Substitutions in a minibinder against an Actinomycetota glyoxalase

Target, a glyoxalase from Actinomycetota or one domain of it: MPQITQLGRVMVPVRDQDEAIAFYTEKLGFSLAADVPFGEGERWVEVAPPGGGAAFALVPPRGDYQPGRMTGIALDSTDPRADHAELKQHGVDVDDELMGGDGTVPLMFFLRDHDANQLMLVQAQS

Starting binder: SPAEEKFLRLLEKFIRQAERKAKASEDGPLQALNMLMISAPYAYRQARKLGFSKEVIDLVVRKLADAIREYSPEEAEEFLRFVESEQ

Predicted starting complex, target first:
Amino acid sequence: MPQITQLGRVMVPVRDQDEAIAFYTEKLGFSLAADVPFGEGERWVEVAPPGGGAAFALVPPRGDYQPGRMTGIALDSTDPRADHAELKQHGVDVDDELMGGDGTVPLMFFLRDHDANQLMLVQAQS
Amino acid sequence: SPAEEKFLRLLEKFIRQAERKAKASEDGPLQALNMLMISAPYAYRQARKLGFSKEVIDLVVRKLADAIREYSPEEAEEFLRFVESEQ
């Protein structure tokens, strides 16, 4: 049996790590979890959501791993409608359409980070 | 019942929203699939929690599985296995 313990990191390609840190910490409320030297003048940068779970490793684009695509990441929120309004007010690129939240499916919407990586934000189940 | 009819109408609205998302970009079909896969177990459990008839619950399952199948037959079968495991 493999000894896997958790999903530790998801790689998110970003063009500028400082701009990415600012977006995730200032707009989405993540914390800076690591910012350490990595090779020849490069940095290893991680940001973490406040509730725990996997960190995002903010990595430079390489080859076919370019920003501006769907990441496959869904972020849980206790109040996606309030989050949508707040993010939109602060200039985050959110889809205008919220979907669900009517007793059939969870409330959800799509958003993009500063490099157009797409994320989904979904009502946390309780 | 009126509650059952409303539920089905809202579910169909959501499926249409997924279809629009699928057509909106190169990643759209995967976005639509992710919408449906996150939602399908929830919708099934909600229909049961609300006490809907077996006929209506089966229709909910069929509509979700058919919608998922447009993007991934494999994931539609996975949803159907989830439904069987819950019975």
């Amino acid at each position: 049996m493999p000894q896997i313990t958790q999903l530790g990191r998801v790689m998110v390609p970003v063009r500028d790590q400082d701009e990415a840190i600012a977006f995730y910490t200032e707009k989405l409320g993540f914390s800076l979890a690591a910012d350490v030297p990595f090779g020849e003048g490069e940095r290893w940068v991680e940001v973490a959501p406040p509730g725990g779970g996997a960190a995002f490793a903010l990595v430079p684009p390489r080859g076919d791993y370019q920003p501006g695509r769907m990441t496959g990441i869904a972020l849980d929120s206790t109040d996606p409608r309030a989050d949508h309004a707040e993010l939109k007010q602060h200039g985050v690129d959110v889809d205008d359409e919220l979907m669900g939240g009517d007793g059939t499916v969870p409330l959800m919407f799509f958003l993009r980070d500063h490099d157009a990586n797409q994320l989904m934000l979904v009502q946390a189940q309780s | 019942s009126p509650a059952e009819e409303k539920f089905l109408r809202l579910l169909e609205k959501f499926i249409r929203q997924a279809e629009r998302k699928a057509k909106a970009s190169e990643d759209g079909p995967l976005q639509a699939l992710n919408m449906l896969m996150i939602s399908a177990p929830y919708a099934y459990r909600q229909a049961r929690k609300l006490g809907f008839s077996k006929e209506v619950i089966d229709l909910v399952v069929r509509k979700l599985a058919d919608a998922i199948r447009e993007y991934s037959p494999e994931e539609a079968e996975e949803f159907l296995r989830f439904v069987e495991s819950e019975q």

The site combines target strands bearing M108, F110, Q118, M120 and V122 with loops that include R69 to G72 and D95 to P106. The binder meets it with helices 1 and 2, and every substitution is in the binder. All structures here, and all gains, losses and ties, are computational estimates rather than measurements.

1. Problem: Going by the prediction, what is your call on L11V, F14A and A43H together: keep, cut or indifferent? Solution: Cut; predicted binding worsens greatly. In helix 1, F14 originally lies against target M99, V105 and M108, while L11 and helix 2's A43 graze target T104 and V105. Losing the ring could leave a hydrophobic gap, but the variant has no reliable pose, and no substitution can be singled out.

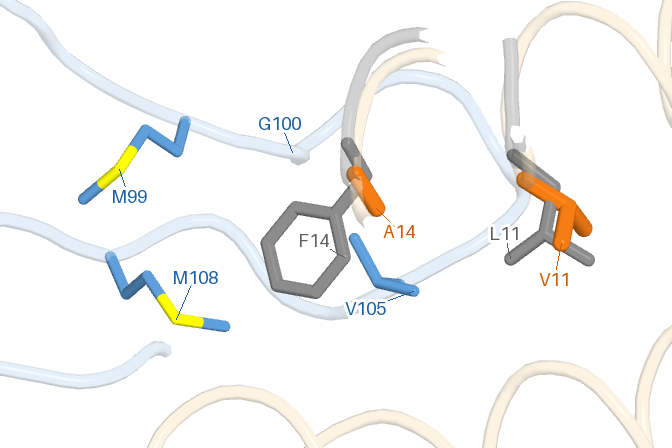
F14A and L11V are overlaid on the starting pose near target M99, V105 and M108, with old side chains gray, new ones orange and target residues blue. These views use one predicted model apiece and draw its polar contacts as dashes; the text follows the consensus of the predictions, so the two can differ.

2. Problem: What do F14I, Q31D and N34S do to the modelled interaction? Solution: They loosen it greatly. I14 retains target M99 and V105 but misses M108. In helix 2, D31 keeps the contact with target F110 and the hydrogen bond to Q118 but loses M70, which S34 now only brushes. Binder K21 also approaches the like-charged target R112. Thinner hydrophobic cover is a plausible shared cause.

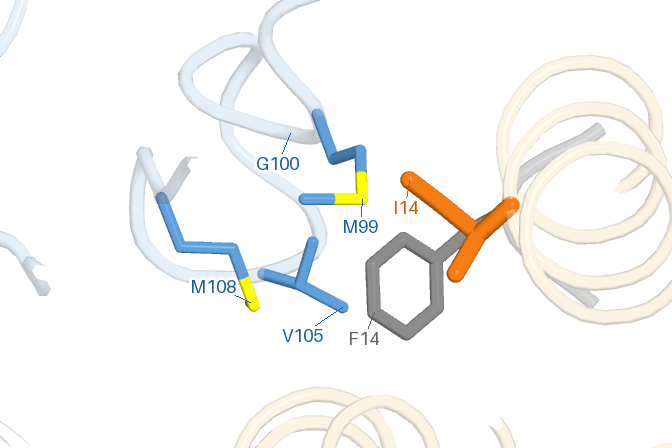
F14I is shown with target M99, V105 and M108.

3. Problem: True or false: F7L, Q31I and Y42I would cost the binder some predicted binding? Solution: True, predicted binding is lost. L7 in helix 1 still meets target T104, but I31 gives up target Q118. I42 in helix 2 keeps target P106 and Q125 while losing T104 and V105, and binder Q46 loses its hydrogen bond to the target G103 backbone. The smaller side chains may fit this loop less well.

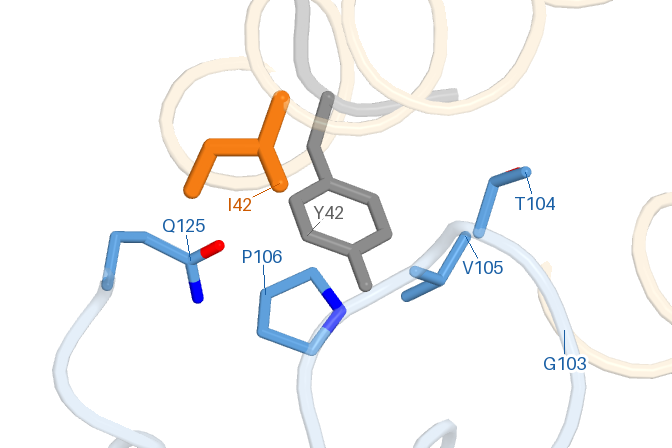
Y42I is shown with target T104, V105, P106 and Q125.

4. Problem: Is it correct that the Q31R variant outperforms the best design so far in computed binding? Solution: Incorrect; they are predicted to be on par, so Q31 stays. Arginine keeps target M70 and F110 and trades the hydrogen bond to target Q118 for a salt bridge with D95. It also nears the positive target R112, and binder D27 loses its bridge to target R69. Gains and losses may cancel.

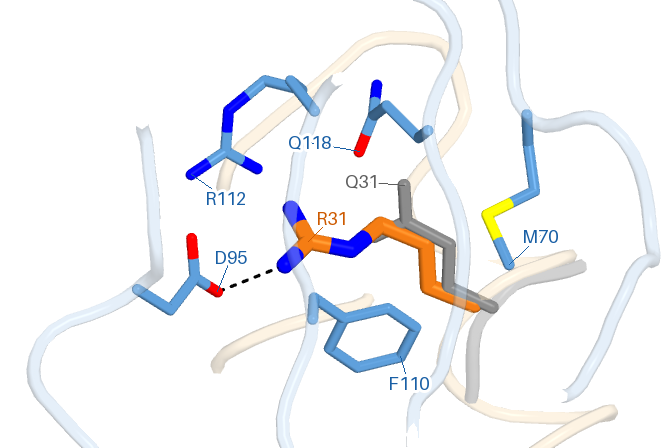
Q31R is shown with target M70, D95, F110, R112 and Q118.

5. Problem: Does the prediction say to keep, cut or be indifferent to F14Y, S39Y and Y42W? Solution: Cut; predicted binding falls sharply. F14, helix 2's S39 and Y42 all originally touch target V105, so enlarging them together may crowd that spot. The variant cannot be placed with confidence, which leaves this a guess.

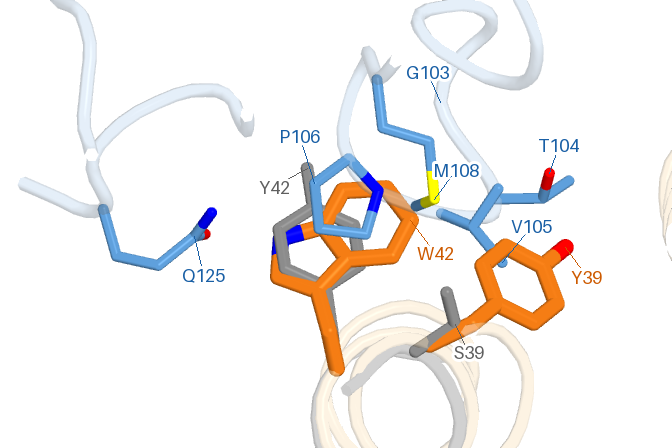
Y42W and S39Y are overlaid on the starting pose near target T104, V105, P106 and M108.

6. Problem: How does A43V change the predicted interaction? Solution: It loosens it. Alanine only skims target T104 and V105, whereas valine sits firmly against both, so the contacts alone do not explain the loss. A branched side chain may be awkward here, and valine generally suits helices less than alanine does.

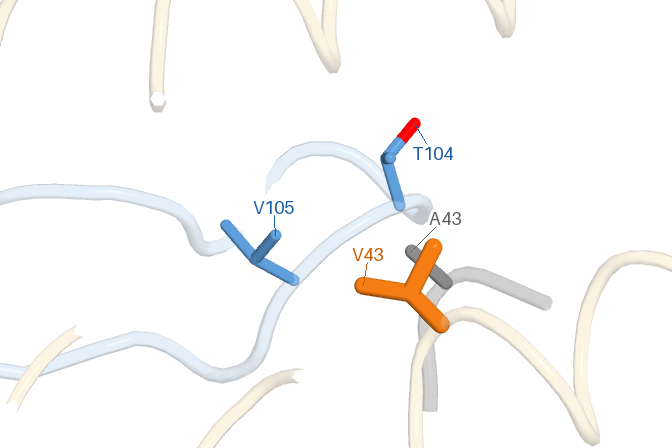
A43V is shown with target T104 and V105.

7. Problem: True or false: Q31M is expected to cost some binding? Solution: False; predicted binding improves, and Q31M is carried forward. Methionine keeps glutamine's contacts with target M70, F110 and Q118 without the hydrogen bond. A flexible, nonpolar chain probably suits the M70 and F110 surface well enough to outweigh that bond.

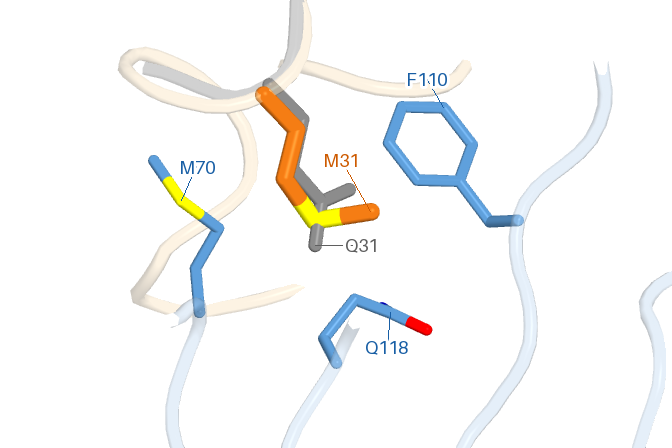
Q31M is shown with target M70, F110 and Q118.

8. Problem: Is the M31Y variant predicted to outperform the best design so far? Solution: No; it is predicted to underperform badly. Tyrosine reaches the same target M70, F110 and Q118, but nearby binder D27 loses both its contact with target M70 and its hydrogen bond to that backbone. The rigid ring may push the start of helix 2 out of place.

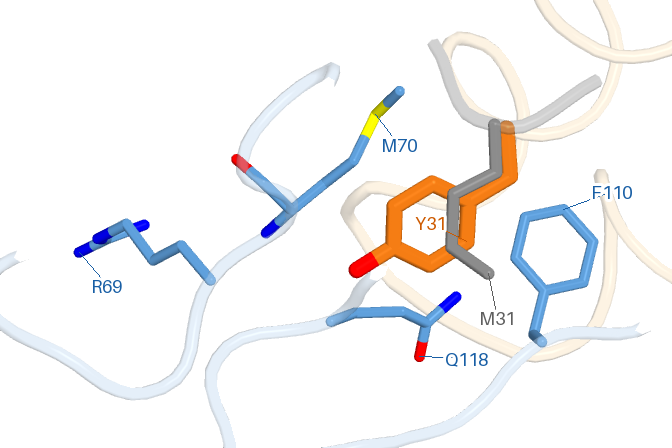
M31Y is shown with target R69, M70, F110 and Q118.

9. Problem: On computed binding, is N34M a keep, a cut or a matter of indifference? Solution: Keep; computed binding improves, and N34M joins Q31M. In the best design so far, asparagine only grazes target M70, G72 and M120, while methionine settles against them. Its longer, nonpolar chain probably fills the space between the target methionines.

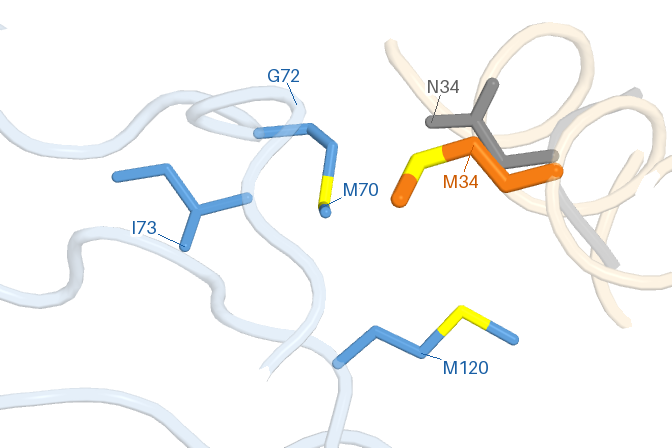
N34M is shown with target M70, G72 and M120.

10. Problem: What happens to the modelled interaction with F14W, E26A and M31Y? Solution: It becomes much looser. W14 retains target M99, V105 and M108, and Y31 adds a hydrogen bond to target Q118. However, A26, in the loop before helix 2, forfeits a salt bridge with target R69, and binder Q17 and R20 lose their polar links to target E97. M31Y alone already fares badly, so the other substitutions cannot be judged.

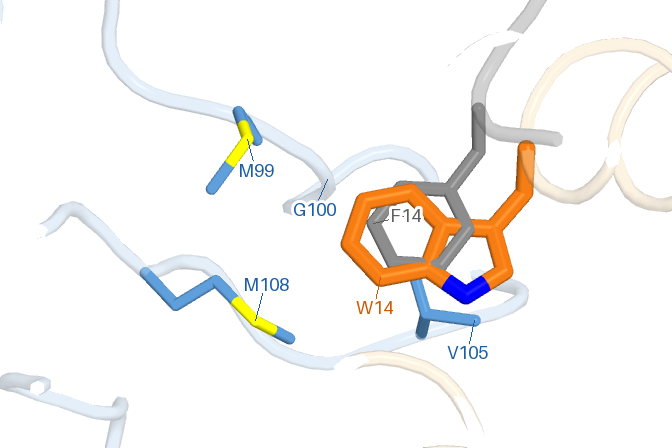
F14W is shown with target M99, V105 and M108.

11. Problem: True or false: K21I, M31Q and M35V would sacrifice predicted binding? Solution: True, and the predicted loss is large. I21 in helix 1 exchanges a salt bridge with target D95 and contact with F110 for contact with M99. The shorter V35 in helix 2 keeps target M108, F110 and M120 but misses M99. Q31 undoes the gain of trial 7. Each change could contribute.

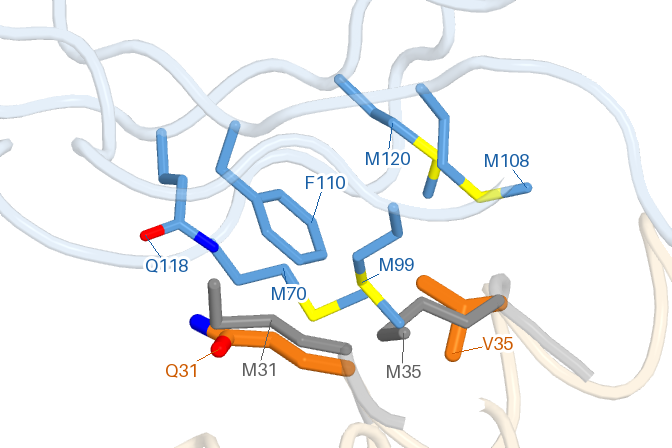
M35V and M31Q are shown with target M70, M99, M108, F110, Q118 and M120.

12. Problem: Would it be correct to expect the E5R variant to bind more strongly than the best design so far? Solution: No; predicted performance is on par, and E5 stays. Neither side chain at this helix 1 position holds a contact with the target, which probably explains why reversing the charge matters so little.

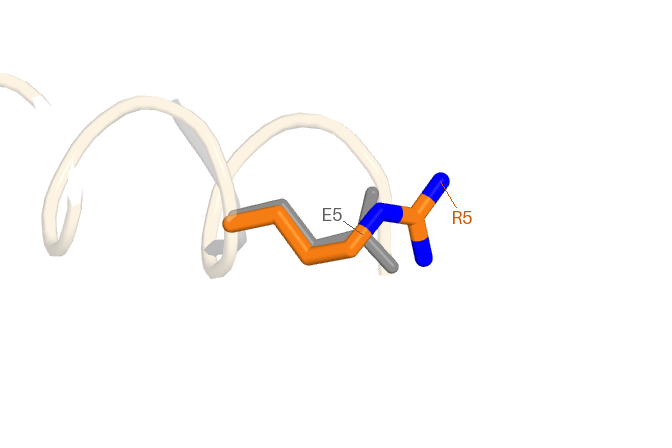
E5R is shown, with no target residue close enough to draw.

13. Problem: What is the predicted verdict on I57V: keep, cut or indifferent? Solution: Indifferent; predicted binding is flat, so I57 remains. This helix 3 position is off the interface with either residue, and the binder appears to tolerate losing a methyl group there.

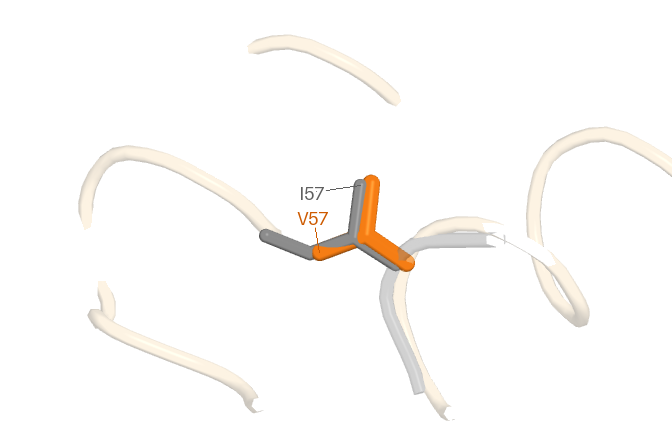
I57V is shown, with no target residue within drawing range.

14. Problem: What does K6R do to the computed interaction? Solution: Nothing notable; the computed interaction holds, and K6 stays. Lysine in helix 1 has no lasting target contact, and arginine just brushes target D102. The charges are complementary, but the touch seems too light to matter.

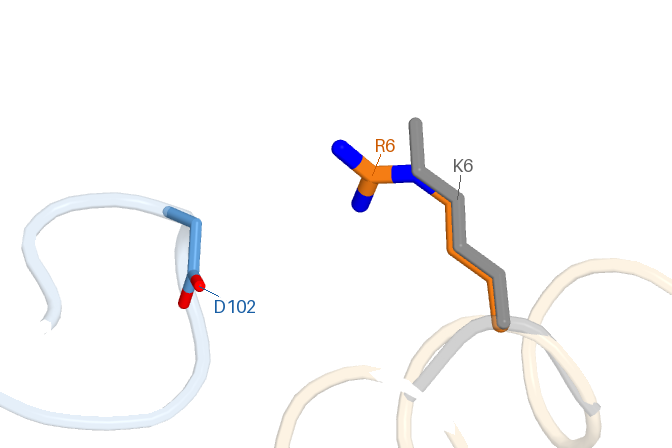
K6R is shown with target D102.

15. Problem: True or false: F7L alone would reduce predicted binding? Solution: True; predicted binding drops, so F7 stays. Phenylalanine rests against target T104, which leucine here only skims. The broad ring probably covers this loop better. F7L may therefore have contributed in trial 3, although leucine keeps the contact there.

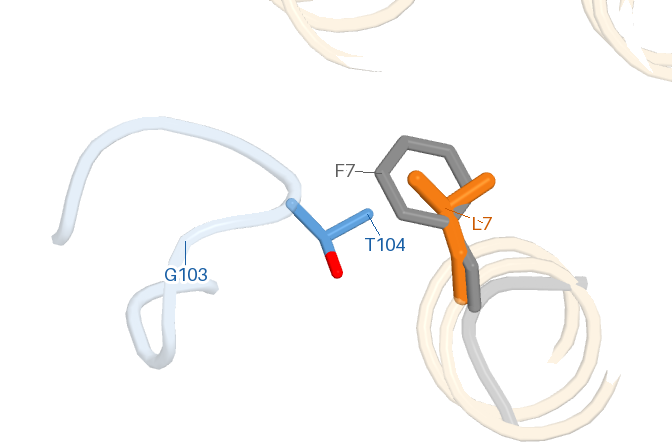
F7L is shown with target G103 and T104.

16. Problem: Is it correct that K23R beats the best design so far in modelled binding? Solution: Incorrect; the prediction is about level, and K23 remains. The substitution preserves a positive charge in helix 1, and neither residue engages the target.

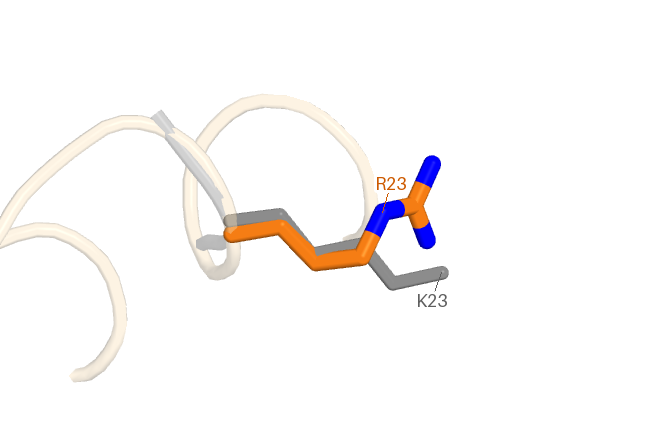
K23R is shown, with no target residue near enough to include.

17. Problem: Judged by predicted binding, is I38S a keep, a cut or indifferent? Solution: Indifferent; predicted binding hardly moves, and I38 stays. Isoleucine in helix 2 lies against target M120 and V122, whereas serine only grazes P106 and M120. Binder M35 also loses target M120. The contacts would suggest a penalty and do not explain the tie.

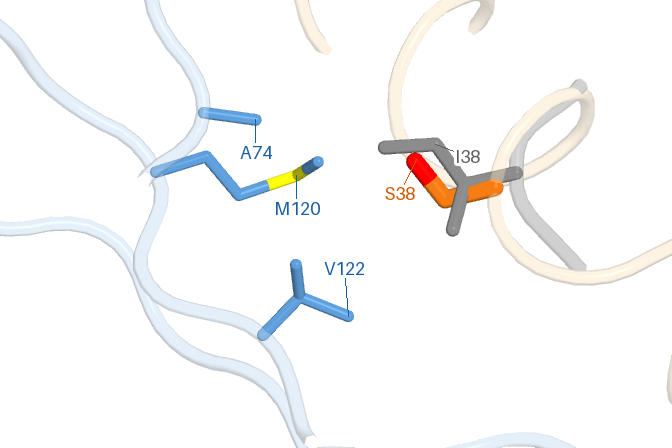
I38S is shown with target A74, M120 and V122.

18. Problem: What do K6R, L30R and E75K do to the predicted interaction? Solution: They tighten it, and all are kept. In helix 2, L30 lies against target M70, while R30 hydrogen-bonds to its backbone. R6 again brushes target D102, and position 75 in helix 4 stays clear of the target. K6R alone is neutral, so the new bond is a plausible cause, but added positive charge near an acidic target could also help. L30R is never tested alone.

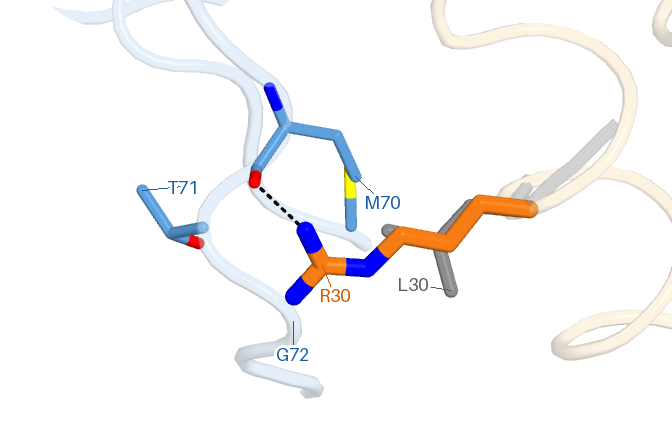
L30R is shown with target M70, T71 and G72.

The best design overall carries K6R, L30R, Q31M, N34M and E75K. It has a confidently modelled interface and is predicted to bind far better than the start.

Final binder: SPAEERFLRLLEKFIRQAERKAKASEDGPRMALMMLMISAPYAYRQARKLGFSKEVIDLVVRKLADAIREYSPEKAEEFLRFVESEQ

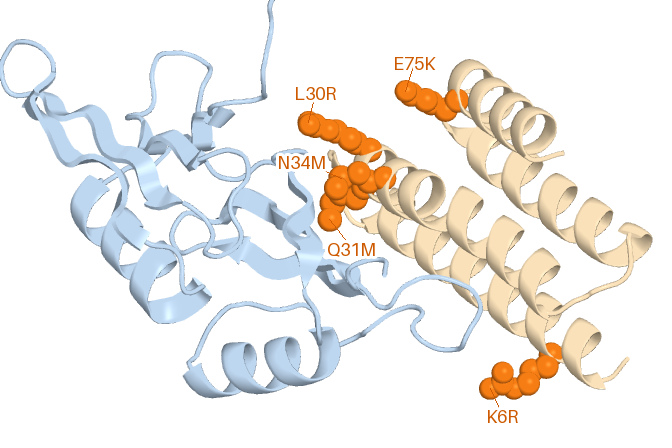
The final complex is shown with the target pale blue, the binder pale orange and the substituted side chains as orange spheres.

The predictions favor flexible, nonpolar side chains over the target's methionine-rich surface. The clearest cases are binder M31, against target M70 and F110, and M34, between target M70 and M120. Beside target T104, they prefer phenylalanine to leucine at binder position 7 and alanine to valine at 43. Binder F14, M35 and Y42 cover the target from M99 to M108 and appear worth retaining, though they are changed only in combinations.

Around this center, the favored design pairs binder R20 and K21 with target E97 and D95, and binder E26 and D27 with target R69. Binder D27 and R30 hydrogen-bond to the target M70 backbone. These polar links are not individually tested, while the single substitutions at binder positions 5, 6, 23, 38 and 57 make little predicted difference. The predictions argue against tyrosine at 31, against enlarging several residues around target V105 at once, and against trimming several interface side chains together.